Mutating an antibody Fv against a MaoC/PaaZ domain protein

An arginine on one β strand of the target stood out in the starting model, its side chain ringed by aspartates from a single antibody loop. The target was a MaoC/PaaZ C-terminal domain-containing protein from Actinomycetes, and the binder was an antibody Fv. All structures and binding outcomes here were computed predictions, and none was measured in an assay.

Target sequence: MTHGATGLGSYEAWAELQAGTVLPSVTLEVTEQTVILVPVSTWDLFPGHHSPAYARSQGQPDMYLNTIALQGFVDRAITDHLGPDAWVRRRKIAMVDSVYPGDEIRGTATILAVRRGGESVEVDATVEVSTDRGVAVRAESTTHRYRSQ

Starting Fv: VH: DVQLQESGPSLVKPSQTLSLTCSVTGDSISDDENSWIRKFPGNRLEYMGYVDPDGDTYYNPSLKSRISITRDTSKNQYYLDLNSVTTEDTATYYCANDENEYWGQGTLVTVSA VL: DIVLTQSPATLSVTPGNSVSLSCRASQSVEQALHWYQQKSHESPRLLIKFASMSLSGIPSRFSGSGSGTDFTLSINSVETEDFGMYFCQQSNDYHRTFGGGTKLEIK

Computed backbone of the complex, before any changes:
Amino acid sequence: MTHGATGLGSYEAWAELQAGTVLPSVTLEVTEQTVILVPVSTWDLFPGHHSPAYARSQGQPDMYLNTIALQGFVDRAITDHLGPDAWVRRRKIAMVDSVYPGDEIRGTATILAVRRGGESVEVDATVEVSTDRGVAVRAESTTHRYRSQ
Amino acid sequence: DVQLQESGPSLVKPSQTLSLTCSVTGDSISDDENSWIRKFPGNRLEYMGYVDPDGDTYYNPSLKSRISITRDTSKNQYYLDLNSVTTEDTATYYCANDENEYWGQGTLVTVSA
Amino acid sequence: DIVLTQSPATLSVTPGNSVSLSCRASQSVEQALHWYQQKSHESPRLLIKFASMSLSGIPSRFSGSGSGTDFTLSINSVETEDFGMYFCQQSNDYHRTFGGGTKLEIK
């Protein structure tokens, strides 16, 4: 995936992407540890992300993933397929539903447009993150790839 | 909750520089694109240019020799400078951000002697 | 430059009827085509992005379709507040361009 003209990891493969292309999904099994580790590591100490009792007092069925964790997963839906030289320039994320321990999340990117410059390619995409209950996150991204020297 | 407000002169003389400010509240200008768009008499819209979240600028080729878009993230403002104006630059100038989901109210700039 | 040609230039309609506005691009813009409404003395308002994506706060009677070079904005059951100018705009190129507009007016 990250080498040559036959994979999506090359500049040439990015330049050949087409609107309407659906990238392979990425998945993640969400555990209690998954939910707790990102907020602790990023100083997001809001109790909804680590205390089930607090979350239930606020109307949630359990503690839930924070926005930072979901932003990272959205980016993975693009960068896992487009290689380490991809740069997510812009993301816009809408939280539709919460994600809880025990869920499996699936991230799927759809290409909307590809802008081709002399030294770079820029890709607009949507990303949907879903659980068994339906869509949890809708996102839009703009991702850049510079031509390697 | 995101609000944009254009400010600057309403009258500019030919050959001078038109300078406008867009003040943004409710979100950081470094998170999105920040654009300048103008409307001429006769209902024609022109995309003048934009600055992306990384600070890179993209200009309309017809304006490239005269236009500069800059920003000050500490003030949450971005700016338009258009050099060497003529009467053909008379228009209503809009700032817009977040891929043009949010717009200022517009400011009419007249270029005349 | 990518030229966007909107037709018709003026469209007269009785409220309650449905209309379709056309935008044609001089070359493919894939799905990077956006629709705006502008009423007198107001700023432009984004109605549809990326050909068909809905936005929060926009009435469901507005919908968009198309890809490549041919795009349509549909207004189902036009209401009196819908009269005004409609513009398409492409972002497939770094040099973004607008169409010339369609004026929607009361018949």

HC and LC mark the binder's heavy and light chains, and numbering is sequential along each chain. That arginine, target Arg89, formed salt bridges with HC Asp52, Asp54 and Asp56 in CDR-H2. CDR-H3 faced target Arg90 and Lys92, while the LC covered the target strand from Leu112 to Arg116. Each trial was compared with the parent sequence, the best design up to that point.

Trial 1 put alanine in place of HC Tyr58 and glycine in place of LC Ser91, and computed binding went down sharply. The tyrosine had hydrogen bonded to target Arg89, and the serine's backbone to target Arg115. The variant could not be placed reliably on the target. Losing the tyrosine's bond or loosening CDR-L3 with glycine could have been responsible.

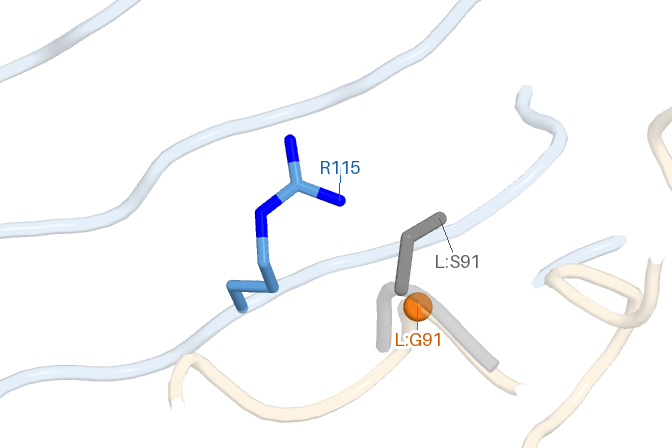
Glycine in place of LC Ser91 near target Arg115, with the old side chain gray, the new residue orange and the target blue. Dashes in these pictures mark polar contacts in a single prediction; only those that persist from model to model count as bonds in the text.

Trial 2, with valine in place of HC Pro53 and lysine in place of LC Phe50, scored far below the parent sequence. The proline had rested against target Arg89, and the phenylalanine, in CDR-L2, against target Leu112 and Asp124. Lysine might in principle pair with that aspartate, but it makes a poor cover for a leucine. No dependable pose emerged to show which mutation mattered.

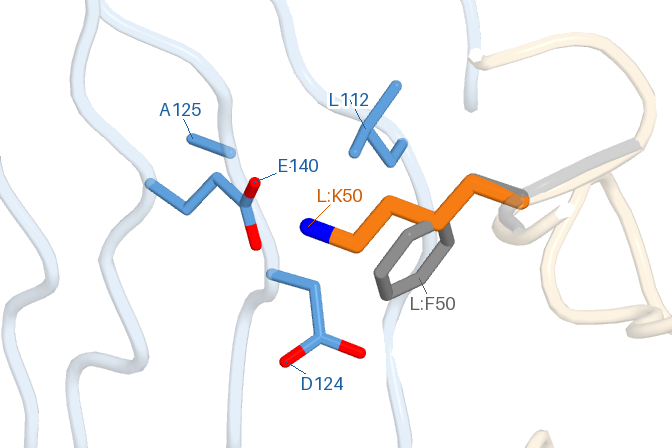
Lysine in place of LC Phe50, laid onto the earlier design's pose, with target Leu112, Asp124 and Glu140.

In trial 3, leucine in place of LC Gln31 and phenylalanine in place of LC Tyr94 were predicted to be advantageous. The leucine, in CDR-L1, kept contact with target Leu112 and added Ala19, although this model lacked the earlier backbone hydrogen bond to Leu112. The phenylalanine, in CDR-L3, stayed against target Arg115 and Glu122 and also reached Arg116 and Gly117. Broader nonpolar packing at either position may explain the gain. Both mutations were carried forward.

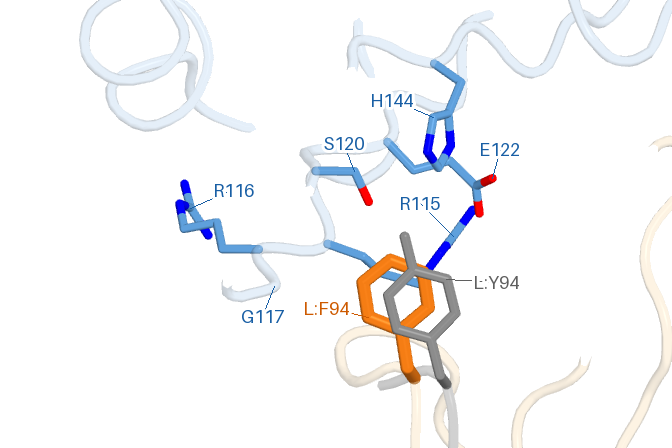
Phenylalanine in place of LC Tyr94, with target Arg115, Arg116, Gly117 and Glu122.

Trial 4 introduced isoleucine in place of HC Asp98 and leucine in place of LC Asp93, a pair predicted to be tolerated without any gain. Salt bridges from HC Asp98 to target Arg90 and Lys92 disappeared, while LC position 93 only grazed target Arg115 before and after. Exposed salt bridges often contribute little because water competes for the charges, which may have applied here. The parent sequence stayed.

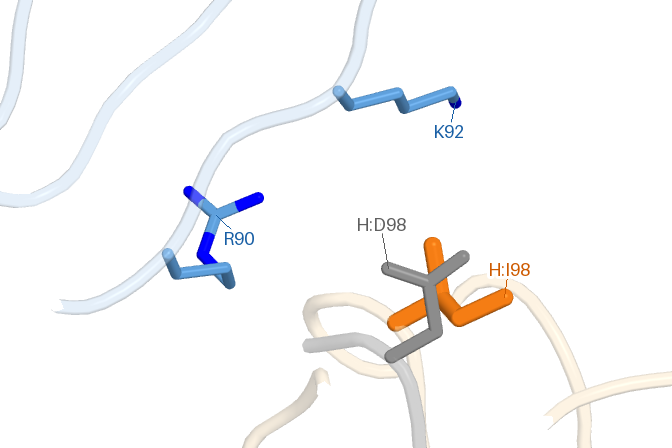
Isoleucine in place of HC Asp98, with target Arg90 and Lys92.

With serine in place of HC Asp32 and tyrosine in place of LC Phe94, trial 5 scored below the parent sequence. The serine, in CDR-H1, gave up a salt bridge to target Arg90, and the tyrosine no longer touched target Arg116 or Gly117. Like trial 3, this suggested that the ring fitted better without its hydroxyl, though neither trial isolated that change.

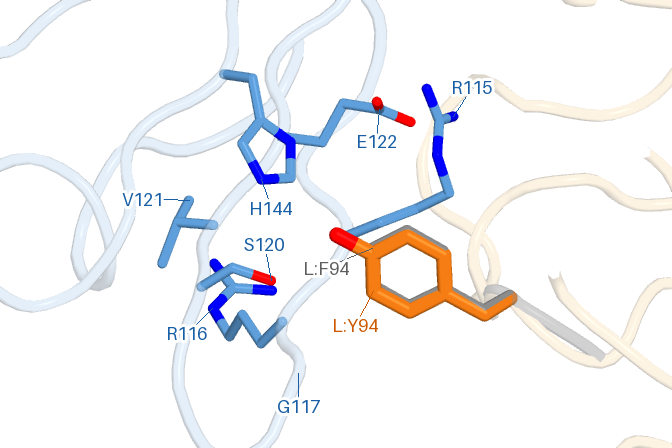
Tyrosine in place of LC Phe94, with target Arg115, Arg116, Gly117 and Glu122.

Trial 6 combined arginine in place of HC Pro53 with glutamate in place of LC Asp93, and was predicted to be very damaging. The arginine hydrogen bonded to the backbone of target Arg89 and lay against Arg89 and Arg90, but HC Tyr58 lost its bond to Arg89. The glutamate remained at the fringe. Added positive charge beside those arginines, or the loss of proline's rigidity, seemed the likelier cause.

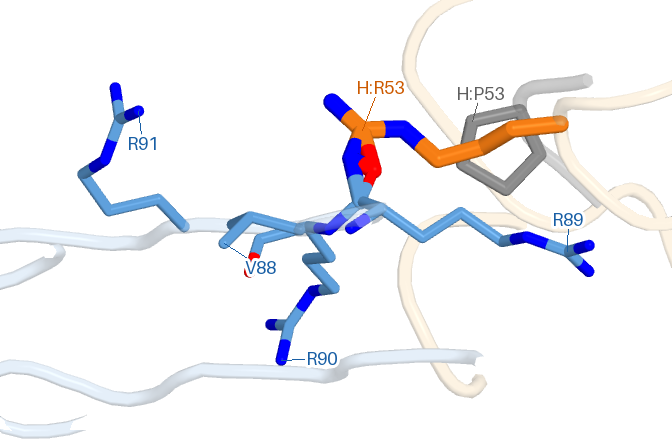
Arginine in place of HC Pro53, with target Arg89 and Arg90.

In trial 7, serine in place of HC Asp31 and isoleucine in place of HC Glu99 left computed binding about unchanged, and neither was kept. HC position 31 hardly met the target in either form. HC Glu99 had formed a salt bridge with target Arg90 while sitting near the acidic target residues Asp124 and Glu140. Isoleucine removed both attraction and repulsion, which may have cancelled out.

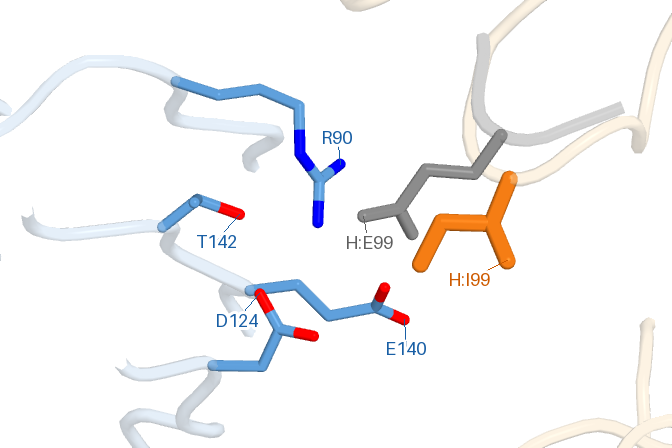
Isoleucine in place of HC Glu99, with target Arg90, Asp124 and Glu140.

Trial 8 used glycine in place of LC Lys49 and isoleucine in place of LC Ser91, and computed binding went down. The framework lysine's salt bridge to target Glu140 vanished, whereas isoleucine preserved the backbone bond to target Arg115. HC Asp32 and Tyr58 also lost their bonds to target Arg90 and Arg89, respectively. A new salt bridge from LC Arg96 to target Glu122 apparently did not compensate.

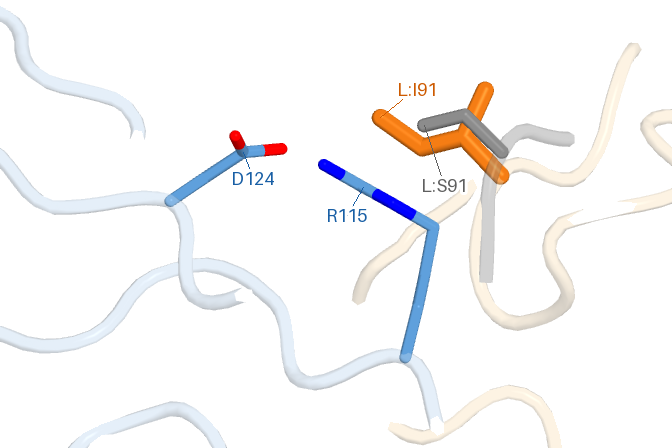
Isoleucine in place of LC Ser91, with target Arg115 and Asp124.

Glycine in place of HC Asp56 and glutamine in place of LC Phe50, in trial 9, were predicted to be severely damaging. The aspartate had paired with target Arg89 and hydrogen bonded to Tyr146, and the phenylalanine had covered target Leu112. Both chains may have lost a foothold, but the modelled complex was too uncertain to confirm this.

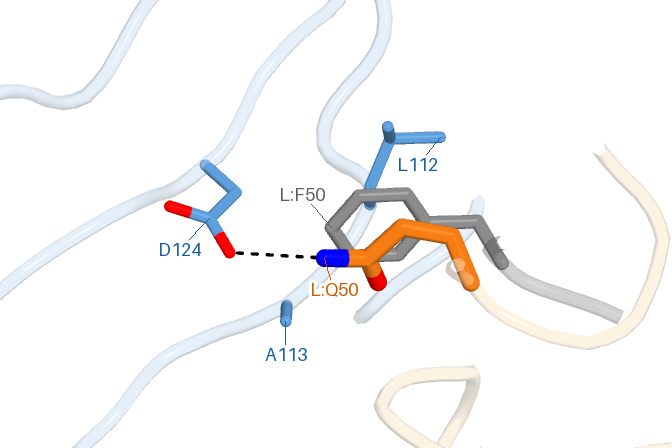
Glutamine in place of LC Phe50, with target Leu112, Ala113 and Asp124.

Trial 10, with tryptophan in place of HC Asp56 and histidine in place of LC Ala32, scored far below the parent sequence. Tryptophan removed a charge partner of target Arg89, and histidine added bulk where alanine had just brushed target Leu112 and Ala113. Crowding was plausible, although there was no trustworthy pose to inspect.

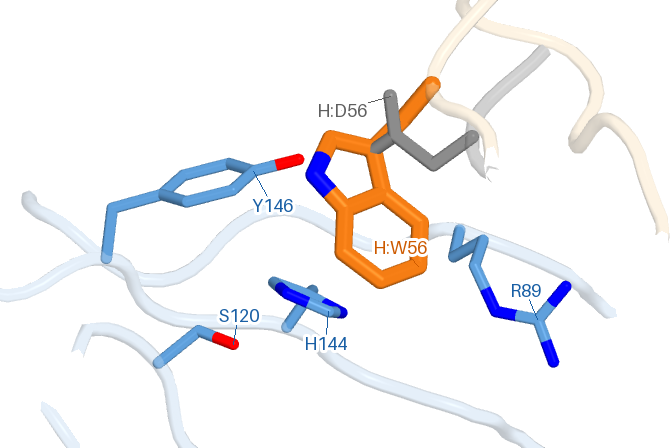
Tryptophan in place of HC Asp56, with target Arg89, His144 and Tyr146.

Trial 11 put methionine in place of LC Phe50 and tryptophan in place of LC Ser91, and computed binding went down steeply. The Fv found no convincing position. Methionine is hydrophobic but lacks the flat ring that had lain on target Leu112 and Asp124, and tryptophan may have been too large beside target Arg115.

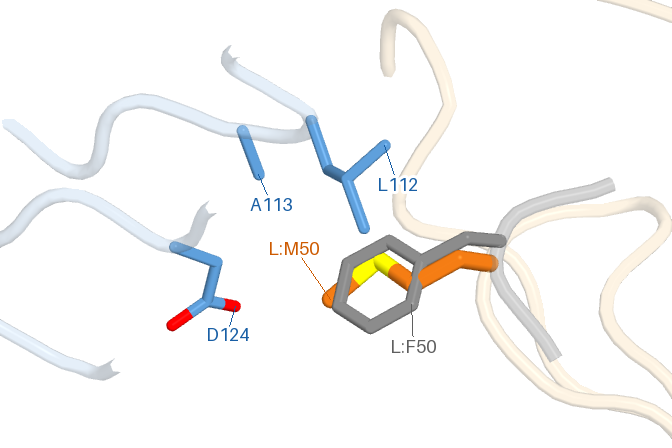
Methionine in place of LC Phe50, with target Leu112, Ala113 and Asp124.

In trial 12, glutamine in place of both HC Glu99 and LC Glu30 scored above the parent sequence. HC Gln99 held target Arg90 through a hydrogen bond without bringing negative charge near target Asp124 and Glu140. Unlike isoleucine, it thus appeared to relieve repulsion while keeping a polar contact. LC Gln30 retained its bond to the backbone of target Ala19 but lost the salt bridge to Arg116. The two effects could not be separated, and both mutations were kept.

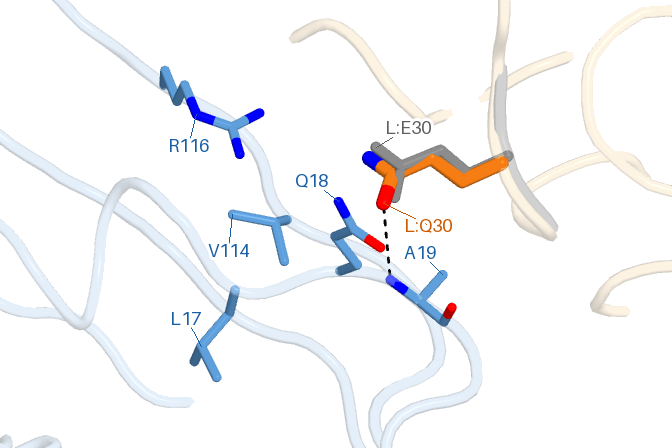
Glutamine in place of LC Glu30, with target Ala19, Val114 and Arg116.

Trial 13 paired tryptophan in place of HC Asp56 with phenylalanine in place of LC Met53, and was predicted to be damaging. The tryptophan hydrogen bonded to target Tyr146 but could not replace the salt bridge to Arg89. That loss may have outweighed the phenylalanine's added contact with target Thr126. Because a pose survived here, the histidine probably contributed to the larger drop in trial 10.

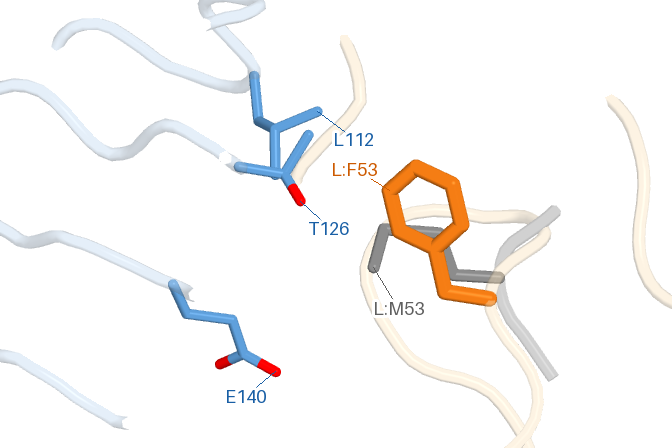
Phenylalanine in place of LC Met53, with target Leu112, Thr126 and Glu140.

With arginine in place of HC Gln99 and valine in place of LC Asn92, computed binding went up in trial 14. The long arginine side chain formed a salt bridge with target Asp124 and a hydrogen bond with Thr142, apparently offsetting its closeness to target Arg90 and Arg115. The valine, like the asparagine, only skimmed target Val114 and Arg115. The contacts pointed toward the arginine without proving it responsible, and both mutations joined the parent sequence.

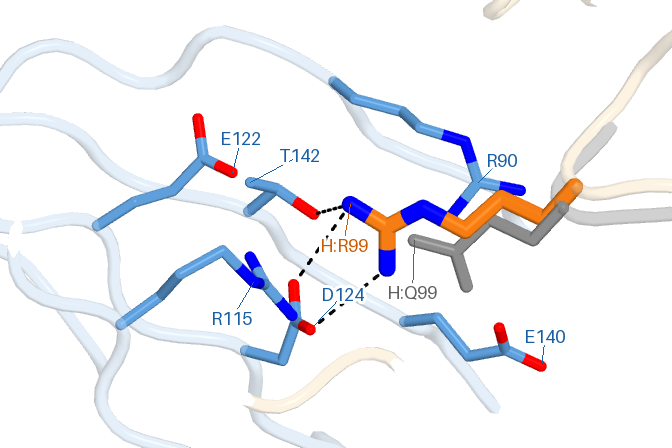
Arginine in place of HC Gln99, with target Arg90, Arg115, Asp124 and Thr142.

Trial 15, with asparagine in place of HC Arg99 and leucine in place of LC Val92, scored below the parent sequence. The short, neutral asparagine lost the bonds to target Asp124 and Thr142, and HC Asp56 lost its salt bridge to target Arg89. The leucine's backbone gained a hydrogen bond to target Arg115, seemingly too little in return.

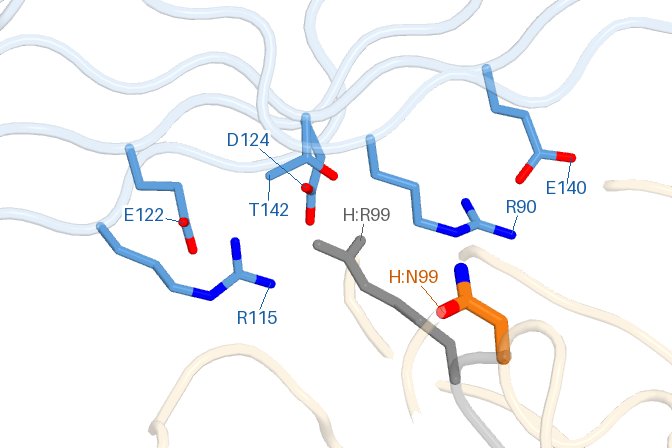
Asparagine in place of HC Arg99, with target Arg90, Asp124, Glu140 and Thr142.

The best design came from trial 14, and its predicted binding was far above that of the starting Fv. It carried HC Arg99 and LC Gln30, Leu31, Val92 and Phe94, and its interface was modelled with confidence.

Final Fv: VH: DVQLQESGPSLVKPSQTLSLTCSVTGDSISDDENSWIRKFPGNRLEYMGYVDPDGDTYYNPSLKSRISITRDTSKNQYYLDLNSVTTEDTATYYCANDRNEYWGQGTLVTVSA VL: DIVLTQSPATLSVTPGNSVSLSCRASQSVQLALHWYQQKSHESPRLLIKFASMSLSGIPSRFSGSGSGTDFTLSINSVETEDFGMYFCQQSVDFHRTFGGGTKLEIK

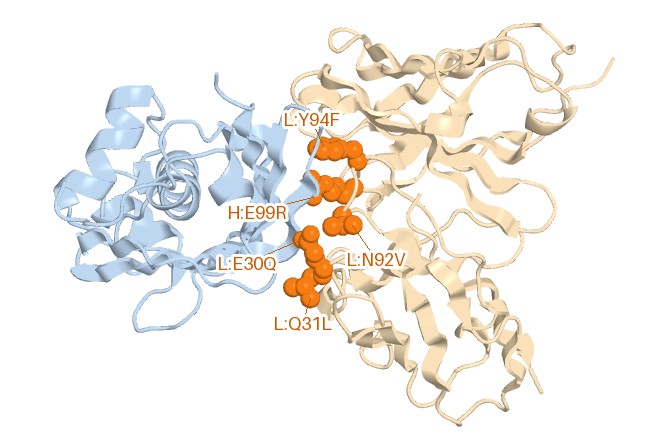
The whole final complex, with the target pale blue, the binder pale orange and the side chains that differ from the start as orange spheres.

Mutations always came in pairs, so preferences at single positions remained inferences. Around target Arg89, the predictions favored an acidic CDR-H2, with HC Asp52, Asp54 and Asp56 supported by Pro53 and Tyr58. Along target Leu112 to Gly117, they favored nonpolar packing from LC Leu31, Phe50 and Phe94, with small residues at LC 32 and 91 and neutral glutamine at LC 30. The acidic patch of target Asp124 and Glu140 was best met by the long, positive side chains of HC Arg99 and LC Lys49, whereas HC Asp31, HC Asp98 and LC Asp93 appeared replaceable. The predictions argued against placing positive charge beside target Arg89, removing the carboxylate of HC Asp56 or the ring of LC Phe50, and exchanging LC Ser91 for glycine or a bulky residue.